The chemical problem at this site was how to cover a patch of mixed character. It presented phenylalanines, methionines, leucines and prolines, along with glycines that left the backbone accessible and several charged side chains. A binder has to bury the greasy parts of such a surface without stranding polar groups away from water.

The target was the light-independent protochlorophyllide reductase subunit B-like C-terminal domain-containing protein from an unclassified Candidatus Omnitrophota organism, or possibly one domain of it, and the binder was a 123-residue nanobody. All structures and outcomes here were computed, and none was measured.

Target sequence: MDWEKSVEEKFKRLLEKVPVFLRGMAEEKVSRKAESLAGKEGRPQVTEKDMVDAFFAETPFGFHGPMKNDMKDLGIDYTKYGHVR

Starting nanobody: EVQLVESGGGLVKPGGSLRLSCAASGFIISNYVMAWFRQAPGKEREFVSAILLTGSTVYADSVKGRFTISRDNAKNSLYLQMNSLRAEDTAVYYCAAIKLAGPNSRHIEYTVWGQGTLVTVSS

Computed backbone of the complex, before any changes:
């Protein structure tokens, strides 16, 4: 499934923040979830909302705080997609 | 002196169970991400399971549903319950204590490794 180029770039940047021994698993789980979300609505491309929702769904709760900070540093406003500050 | 010592490895038949233990000394395990890794002959060391600072657990897909990680902060010890063992689980299992760089970082500052305990799953 295709990803918007800016979204794919942000995805890679966020993955760089994941501990190296989890990065492969995180990449697989988050990308699969994001593509599933786009597919459920019949859309041909993964959007920033899909990627953000997938990260929240697949990231262990103990890493949600650091993840939110990483998103803010990259200019990703996750609150516009309904996630709590 | 900072140390991790694994125990509980051995020979077991397919479908069997083993419980690995990892005793920590010289530091408090609740301040670390505690993890199990394994290395089969001729392969790279691979992630098995971890407990995060919050107590959340993470499992590699190959072991999910069969292995259970736990810790006992009072005994300063980490455990891995391994059920439904398969030949591909044969490896040296390592306990690791992983220090993250700060409260807002997932960057690894350093890792303390144990010496490993051998698990052999064979008919």
């Amino acid at each position: 499934m295709d990803w918007e180029k800016s979204v794919e770039e942000k995805f890679k940047r966020l993955l760089e923040k994941v501990p190296v021994f989890l990065r492969g698993m995180a990449e697989e789980k988050v990308s699969r979830k994001a593509e599933s979300l786009a597919g459920k609505e019949g859309r041909p491309q993964v959007t920033e909302k899909d990627m953000v929702d997938a990260f929240f769904a697949e990231t262990p709760f103990g890493f949600h705080g650091p993840m939110k900070n990483d998103m803010k540093d990259l200019g990703i406003d996750y609150t516009k997609y309904g996630h709590v500050r | 002196e900072v140390q991790l010592v694994e125990s509980g490895g051995g020979l077991v038949k397919p479908g069997g169970s083993l419980r690995l233990s990892c005793a920590a000394s010289g530091f408090i395990i609740s301040n670390y991400v505690m993890a199990w890794f394994r290395q089969a002959p001729g392969k790279e060391r691979e992630f098995v399971s971890a407990i995060l600072l919050t107590g959340s657990t993470v499992y590699a897909d190959s072991v999910k549903g069969r292995f259970t990680i736990s810790r006992d902060n009072a005994k300063n010890s980490l455990y891995l319950q391994m059920n439904s063992l398969r030949a591909e689980d044969t490896a040296v299992y390592y306990c690791a204590a992983i220090k993250l760089a700060g409260p807002n970082s997932r960057h690894i500052e350093y890792t303390v490794w144990g010496q490993g305990t051998l698990v052999t799953v064979s008919s």

Each mutant carried one substitution and was compared with the working design, meaning the best sequence up to that point.

## Mutant 1: L52I

Leu52, in the binder's CDR2, rested against Pro60 and Phe63 of the target. With its isomer isoleucine there, the mutant ranked worse than the start. It could not be placed reliably on the target, so there were no new contacts to read. Moving the branch closer to the backbone may have spoiled the fit.

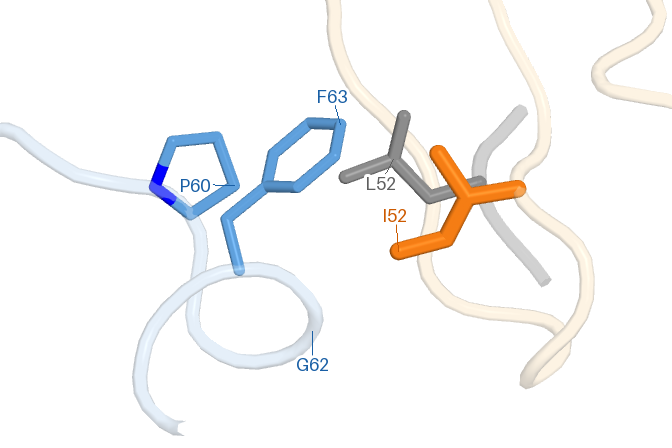
L52I beside target Pro60, Gly62 and Phe63, with the old side chain in gray, the new one in orange and target residues in blue. Only one of the repeated predictions is pictured each time, with dashes for its possible hydrogen bonds; the discussion ignores those that don't recur across predictions.

## Mutant 2: N104M

Asn104 in CDR3 only grazed the target's Pro66 and Asn69, and was exchanged for the longer, nonpolar methionine. Computed binding went down. No dependable arrangement of the complex emerged, and the faint original contacts did not explain the loss.

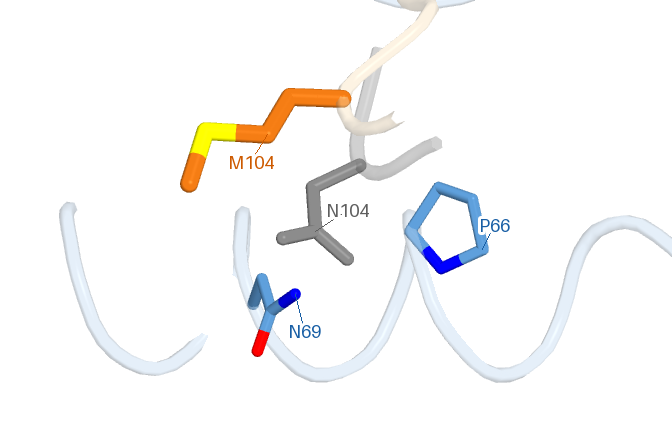
N104M laid onto the earlier design's pose, near target Pro66 and Asn69.

## Mutant 3: S56G

This substitution removed the side chain of Ser56, a CDR2 residue in light contact with target Phe61 and Gly62. The mutant ranked worse, and its position on the target was uncertain. Glycine allows more backbone conformations than serine, so a looser loop was one possible cause.

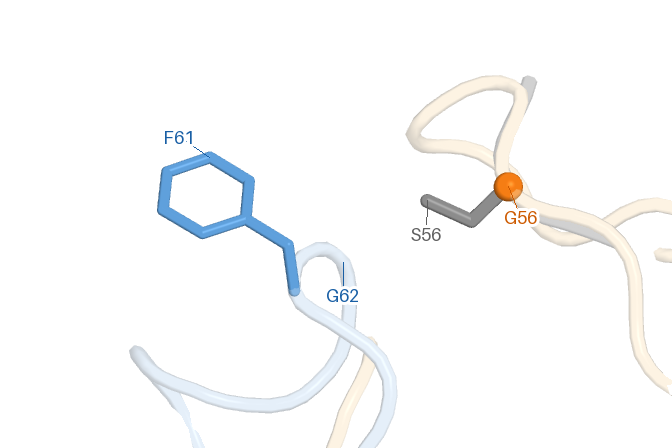
S56G superimposed on the earlier design's pose, with target Phe61 and Gly62.

## Mutant 4: A50L

Ala50 in CDR2, which had no consistent contact with the target, was enlarged to leucine. Computed binding went up sharply, and this mutant became the working design.

Leu50 reached the target's Phe21 and Leu22, which the binder's framework residue Phe47 also touched. The larger side chain probably filled space that a methyl group had left empty, completing a hydrophobic cluster. Elsewhere, binder Asn104 settled against target Asn69, while binder Arg106 lost contact with target Val18.

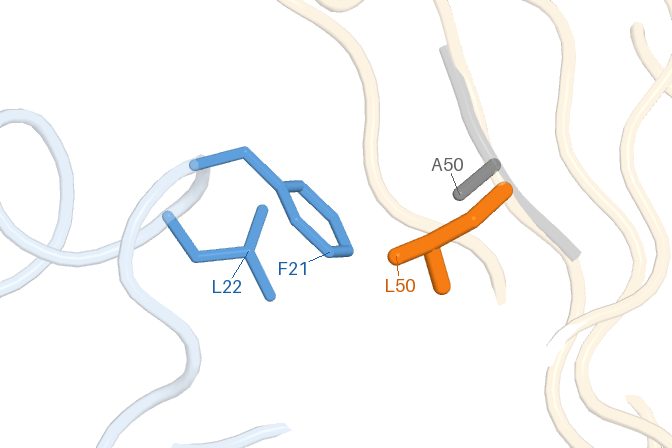
A50L with the target's Phe21 and Leu22.

## Mutant 5: R106D

In the working design, Arg106 of CDR3 lay against target Pro19, Phe63, Pro66 and Met67 and formed a salt bridge with Asp70. Reversing its charge with aspartate gave a mutant that ranked far worse. The complex was too uncertain to interpret, but a short acidic side chain would be expected to give up much of that packing and might repel Asp70.

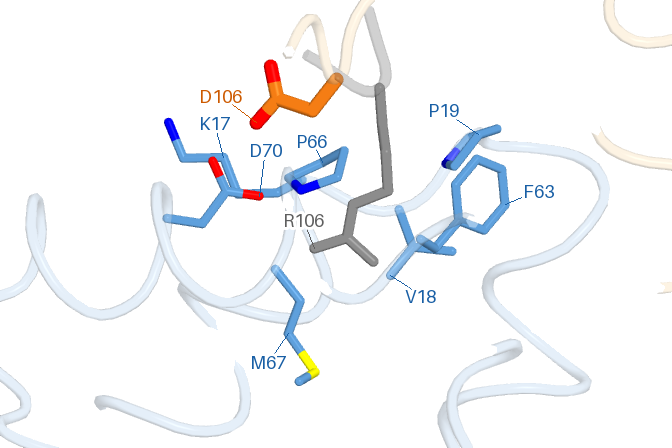
R106D laid onto the earlier design's pose, among target Lys17, Val18, Pro19, Phe63, Pro66, Met67 and Asp70.

## Mutant 6: L52K

Lysine replaced the binder's Leu52, which now sat against target Gly62 and Phe63. Computed binding went down steeply, and no trustworthy binding geometry was found. A likely reason was the cost of pulling a charged amine out of water and into a largely nonpolar contact.

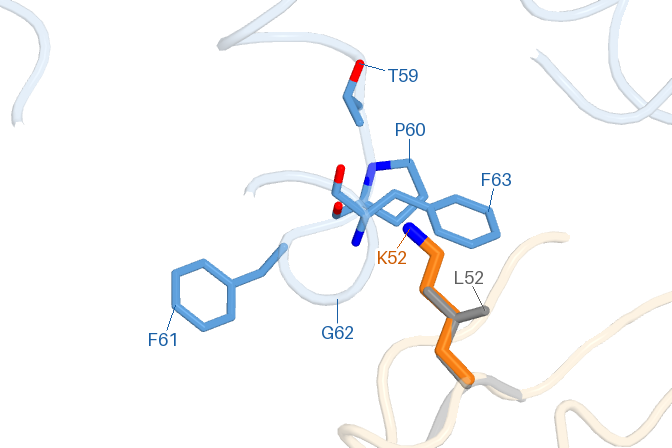
L52K superimposed on the earlier design's pose, alongside target Thr59 through Phe63.

## Mutant 7: R106I

Isoleucine offered a purely hydrophobic alternative to binder Arg106, which had combined nonpolar contacts with its ionic link to target Asp70. This mutant ranked far worse and could not be positioned with confidence. Hydrophobicity alone was apparently not enough, since isoleucine has neither the reach nor the charge of arginine.

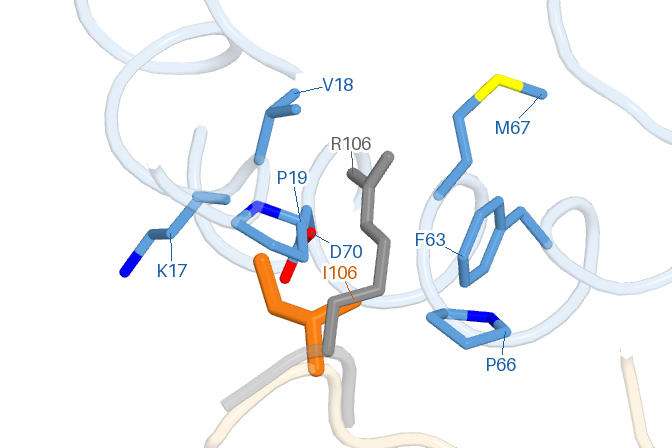
R106I amid target residues including Pro19, Phe63, Pro66, Met67 and Asp70.

## Mutant 8: I98F

Ile98 in CDR3, one of the side chains around the target's Phe21, was changed to phenylalanine. Computed binding went down. The new ring still met Phe21 and found no additional partner, so the contacts gave no clear explanation. It may have been too bulky for a spot shared with binder Phe37, Phe47, Leu50 and Ile108.

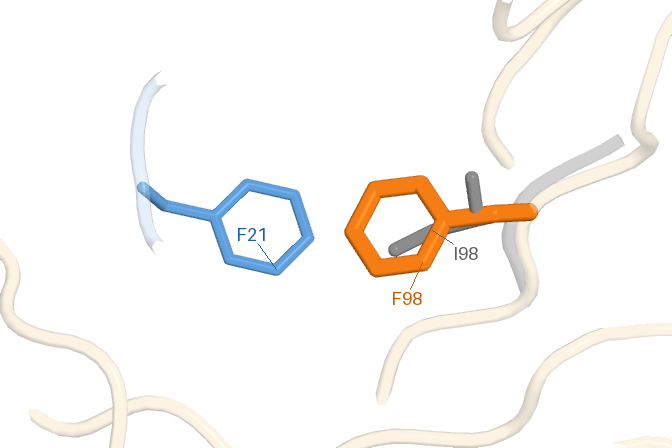
I98F next to the target's Phe21.

## Mutant 9: R106N

Neutral, polar asparagine took the place of binder Arg106, the partner of target Pro19, Phe63, Pro66, Met67 and Asp70. The result ranked far worse than the working design.

Asn106 kept the contacts with Pro19, Phe63 and Pro66, but lost both Met67 and the salt bridge to Asp70. Together with the aspartate and isoleucine mutants, this suggested that the position needed length and positive charge, although no substitution separated the two.

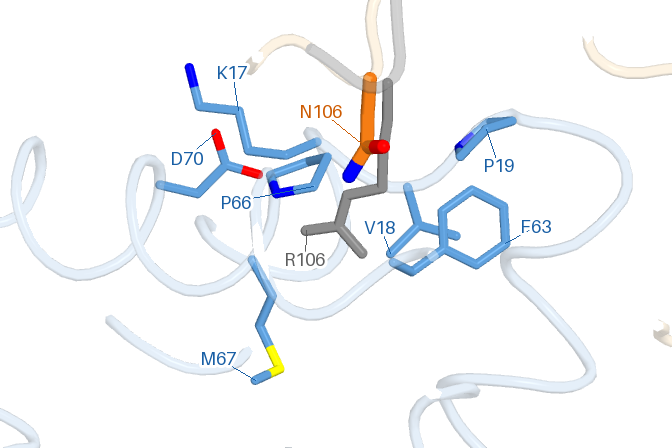
R106N with surrounding target residues, among them Pro19, Phe63, Pro66, Met67 and Asp70.

## Mutant 10: S56Y

Binder Ser56 formed a hydrogen bond to the backbone of target Gly62 in the working design. When it became tyrosine, computed binding went down by a wide margin, leaving no reliable picture of the complex. Tyrosine also has a hydroxyl, but carries it at the end of a large ring, probably too far out to make the same bond.

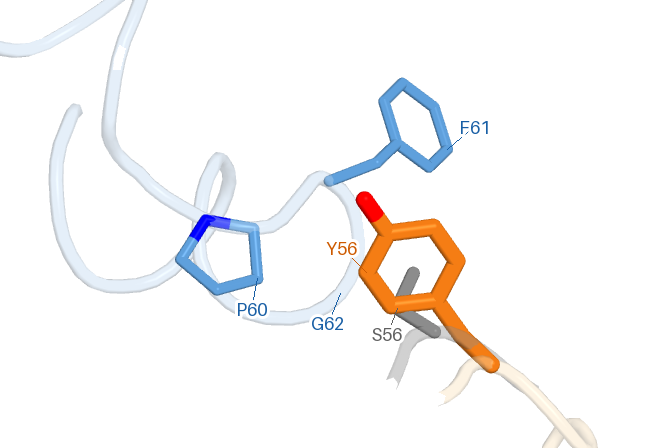
S56Y near target Pro60, Phe61 and Gly62.

## Mutant 11: L52M

The binder's Leu52, in contact with target Gly62 and Phe63, was swapped for unbranched methionine. The mutant ranked worse. Met52 touched the same residues, but neighboring binder Thr54 lost its contact with Gly62. As isoleucine had also fallen short here, leucine's particular shape seemed to matter as well as its hydrophobicity.

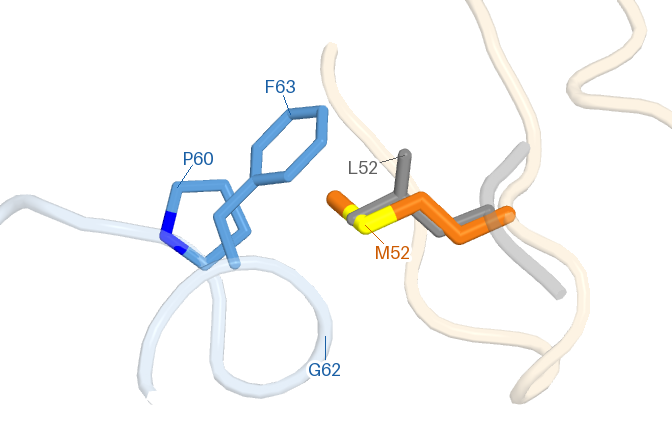
L52M with target Pro60, Gly62 and Phe63.

## Mutant 12: S56I

Here isoleucine replaced binder Ser56, the hydrogen-bond partner of the target's Gly62 backbone. A large drop in computed binding followed, and the mutant had no well-defined placement. Isoleucine's side chain cannot form hydrogen bonds, and its bulk may also have kept CDR2 from approaching the target's main chain.

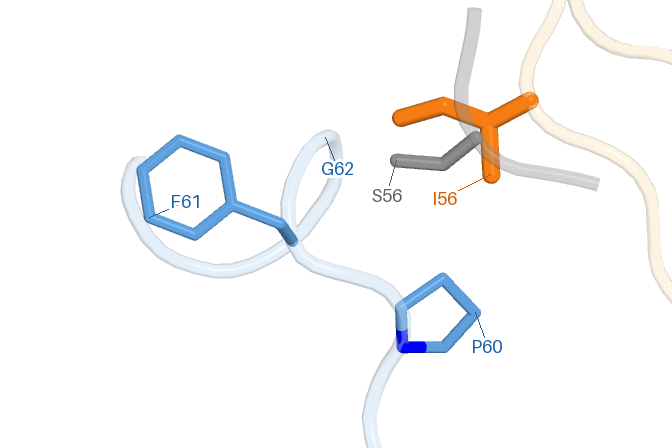
S56I beside target Pro60, Phe61 and Gly62.

## Mutant 13: S105D

Ser105 in CDR3, which only brushed target Pro66, was changed to aspartate. This mutant ranked far worse. Asp105 made the same glancing contact, so packing did not account for the result. The new negative charge might have been repelled by target Asp70 or competed for the adjacent binder Arg106, but both ideas were conjecture.

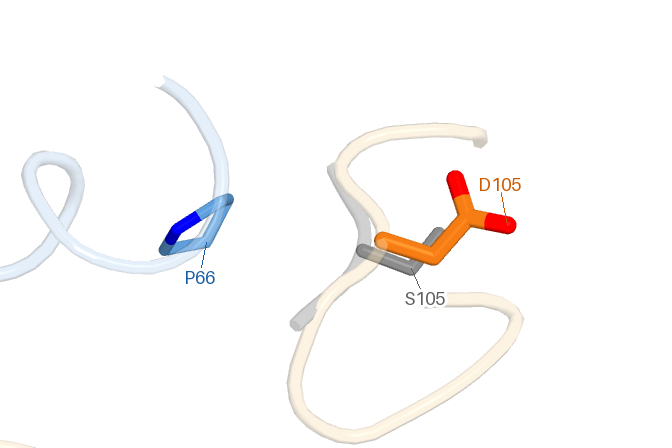
S105D and the target's Pro66.

## Mutant 14: N104S

Binder Asn104, resting against target Asn69, was shortened to serine. Computed binding was essentially unchanged, and the working design kept its asparagine. Ser104 made a hydrogen bond to Asn69 in place of the earlier packing. Such a bond competes with water, which may be why the trade came out even.

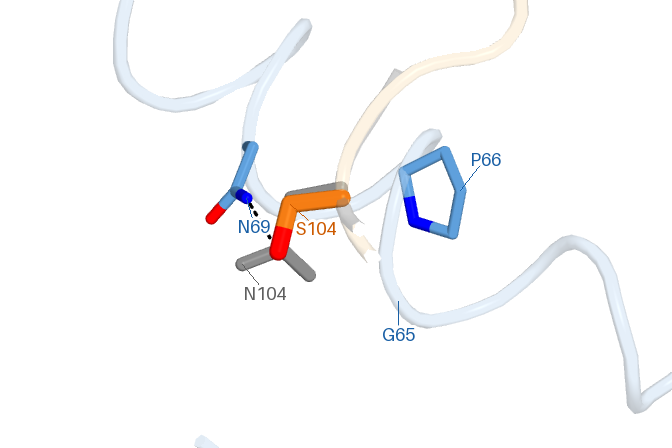
N104S with target Gly65, Pro66 and Asn69.

## Mutant 15: S56V

Valine, a compact branched residue, was put in place of binder Ser56 and its hydrogen bond to target Gly62. The mutant ranked far worse, with no convincing fit to the target. Even this modest increase in size was costly when it came without a hydroxyl, which pointed to a tight, polar spot.

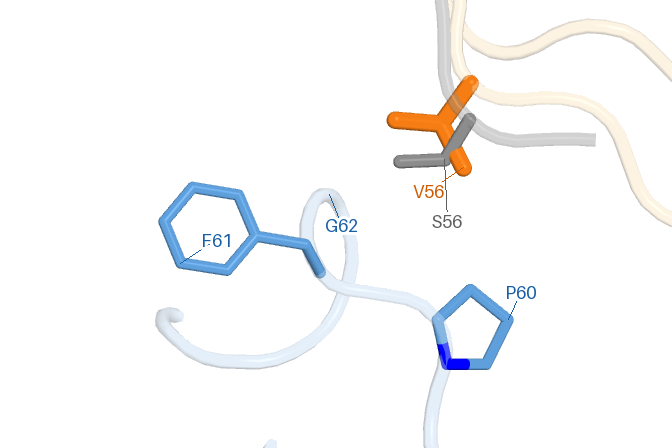
S56V alongside target Pro60, Phe61 and Gly62.

## Mutant 16: I108V

Ile108 in CDR3 leaned on the target's Phe21, and valine trimmed it by one carbon. The two designs ranked about level, so isoleucine stayed. Val108 made only marginal contact with target Pro19 and Phe21, suggesting that close packing from this position contributed little.

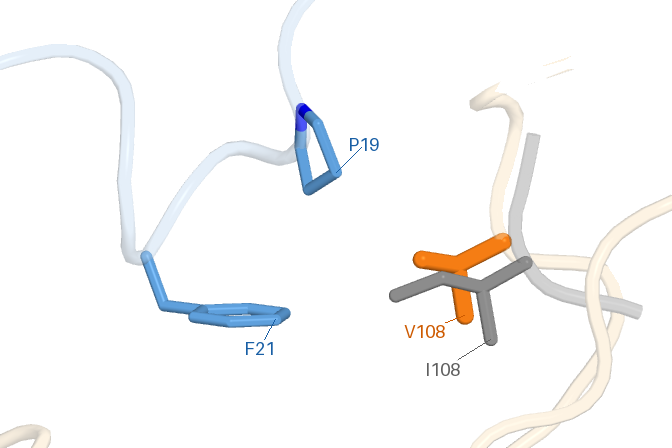
I108V near target Pro19 and Phe21.

## Mutant 17: N104M

Methionine again replaced binder Asn104, this time with Leu50 present and the asparagine lying against target Asn69. Computed binding went up, and the substitution joined the working design.

Met104 kept the contact with Asn69 and extended to target Gly65, plausibly covering more of that helix. The same substitution had ranked worse in mutant 2, and the two backgrounds differed only by A50L. Leu50 may have seated the nanobody so that a longer side chain at position 104 could lie usefully on the target.

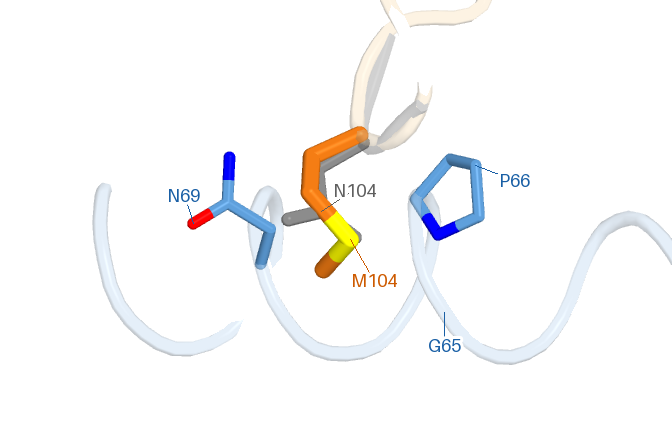
N104M with target Gly65, Pro66 and Asn69.

## Mutant 18: S56G

With Leu50 and Met104 both in place, binder Ser56 still bonded to the backbone of target Gly62. Reducing it to glycine made the mutant rank worse. Gly56 had no lasting contact with the target, and binder Thr54 also came away from Gly62. Because glycine adds no bulk, this suggested that serine contributed more than small size, probably through its hydrogen bond and a steadier loop.

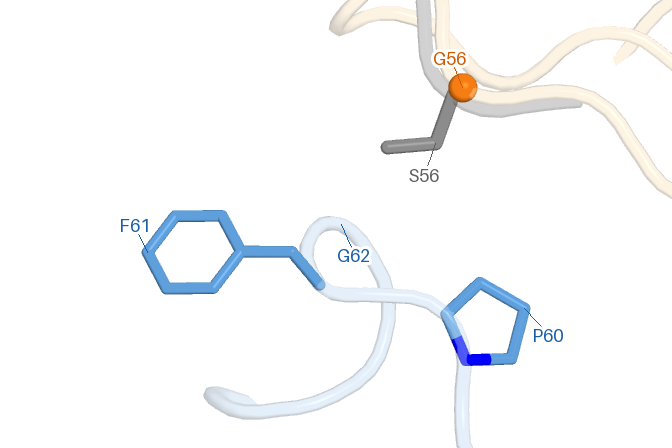
S56G beside target Pro60, Phe61 and Gly62.

## The final design and what the target wanted

The best design overall was mutant 17, carrying A50L and N104M. It ranked far better than the start, and its interface was predicted with moderate confidence.

Final nanobody: EVQLVESGGGLVKPGGSLRLSCAASGFIISNYVMAWFRQAPGKEREFVSLILLTGSTVYADSVKGRFTISRDNAKNSLYLQMNSLRAEDTAVYYCAAIKLAGPMSRHIEYTVWGQGTLVTVSS

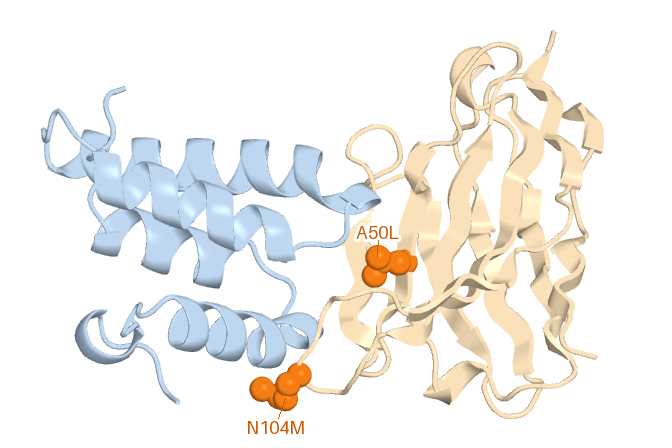
The whole final complex, with the target in pale blue, the binder in pale orange and the side chains that differ from the start as orange spheres.

The predictions favored a well-filled hydrophobic cluster around the target's Phe21 and Leu22. Leucine at binder position 50 gave the largest gain, joining Phe37, Phe47, Ile98 and Ile108. Valine was tolerated at 108, whereas phenylalanine at 98 was disfavored. Binder Val58 also contacted target Met25 and Pro60, and binder Asp61 paired with target Lys29 while lying near the like-charged Glu28. Neither was varied, nor were Phe37, Phe47 and Thr54, so their importance remained untested.

Along target Gly62 and Phe63, the preferred binder residues were leucine at 52 and a small, hydrogen-bonding serine at 56. In CDR3, the predictions strongly favored the long, positive Arg106, which spanned nonpolar surface and reached target Asp70. Methionine at 104 helped only once Leu50 was present.

The changes to avoid, judging by computed binding, were above all shorter neutral or acidic residues at 106, larger side chains at 56, lysine at 52 and aspartate at 105. Glycine at 56 and even the conservative isoleucine or methionine at 52 carried smaller but clear penalties.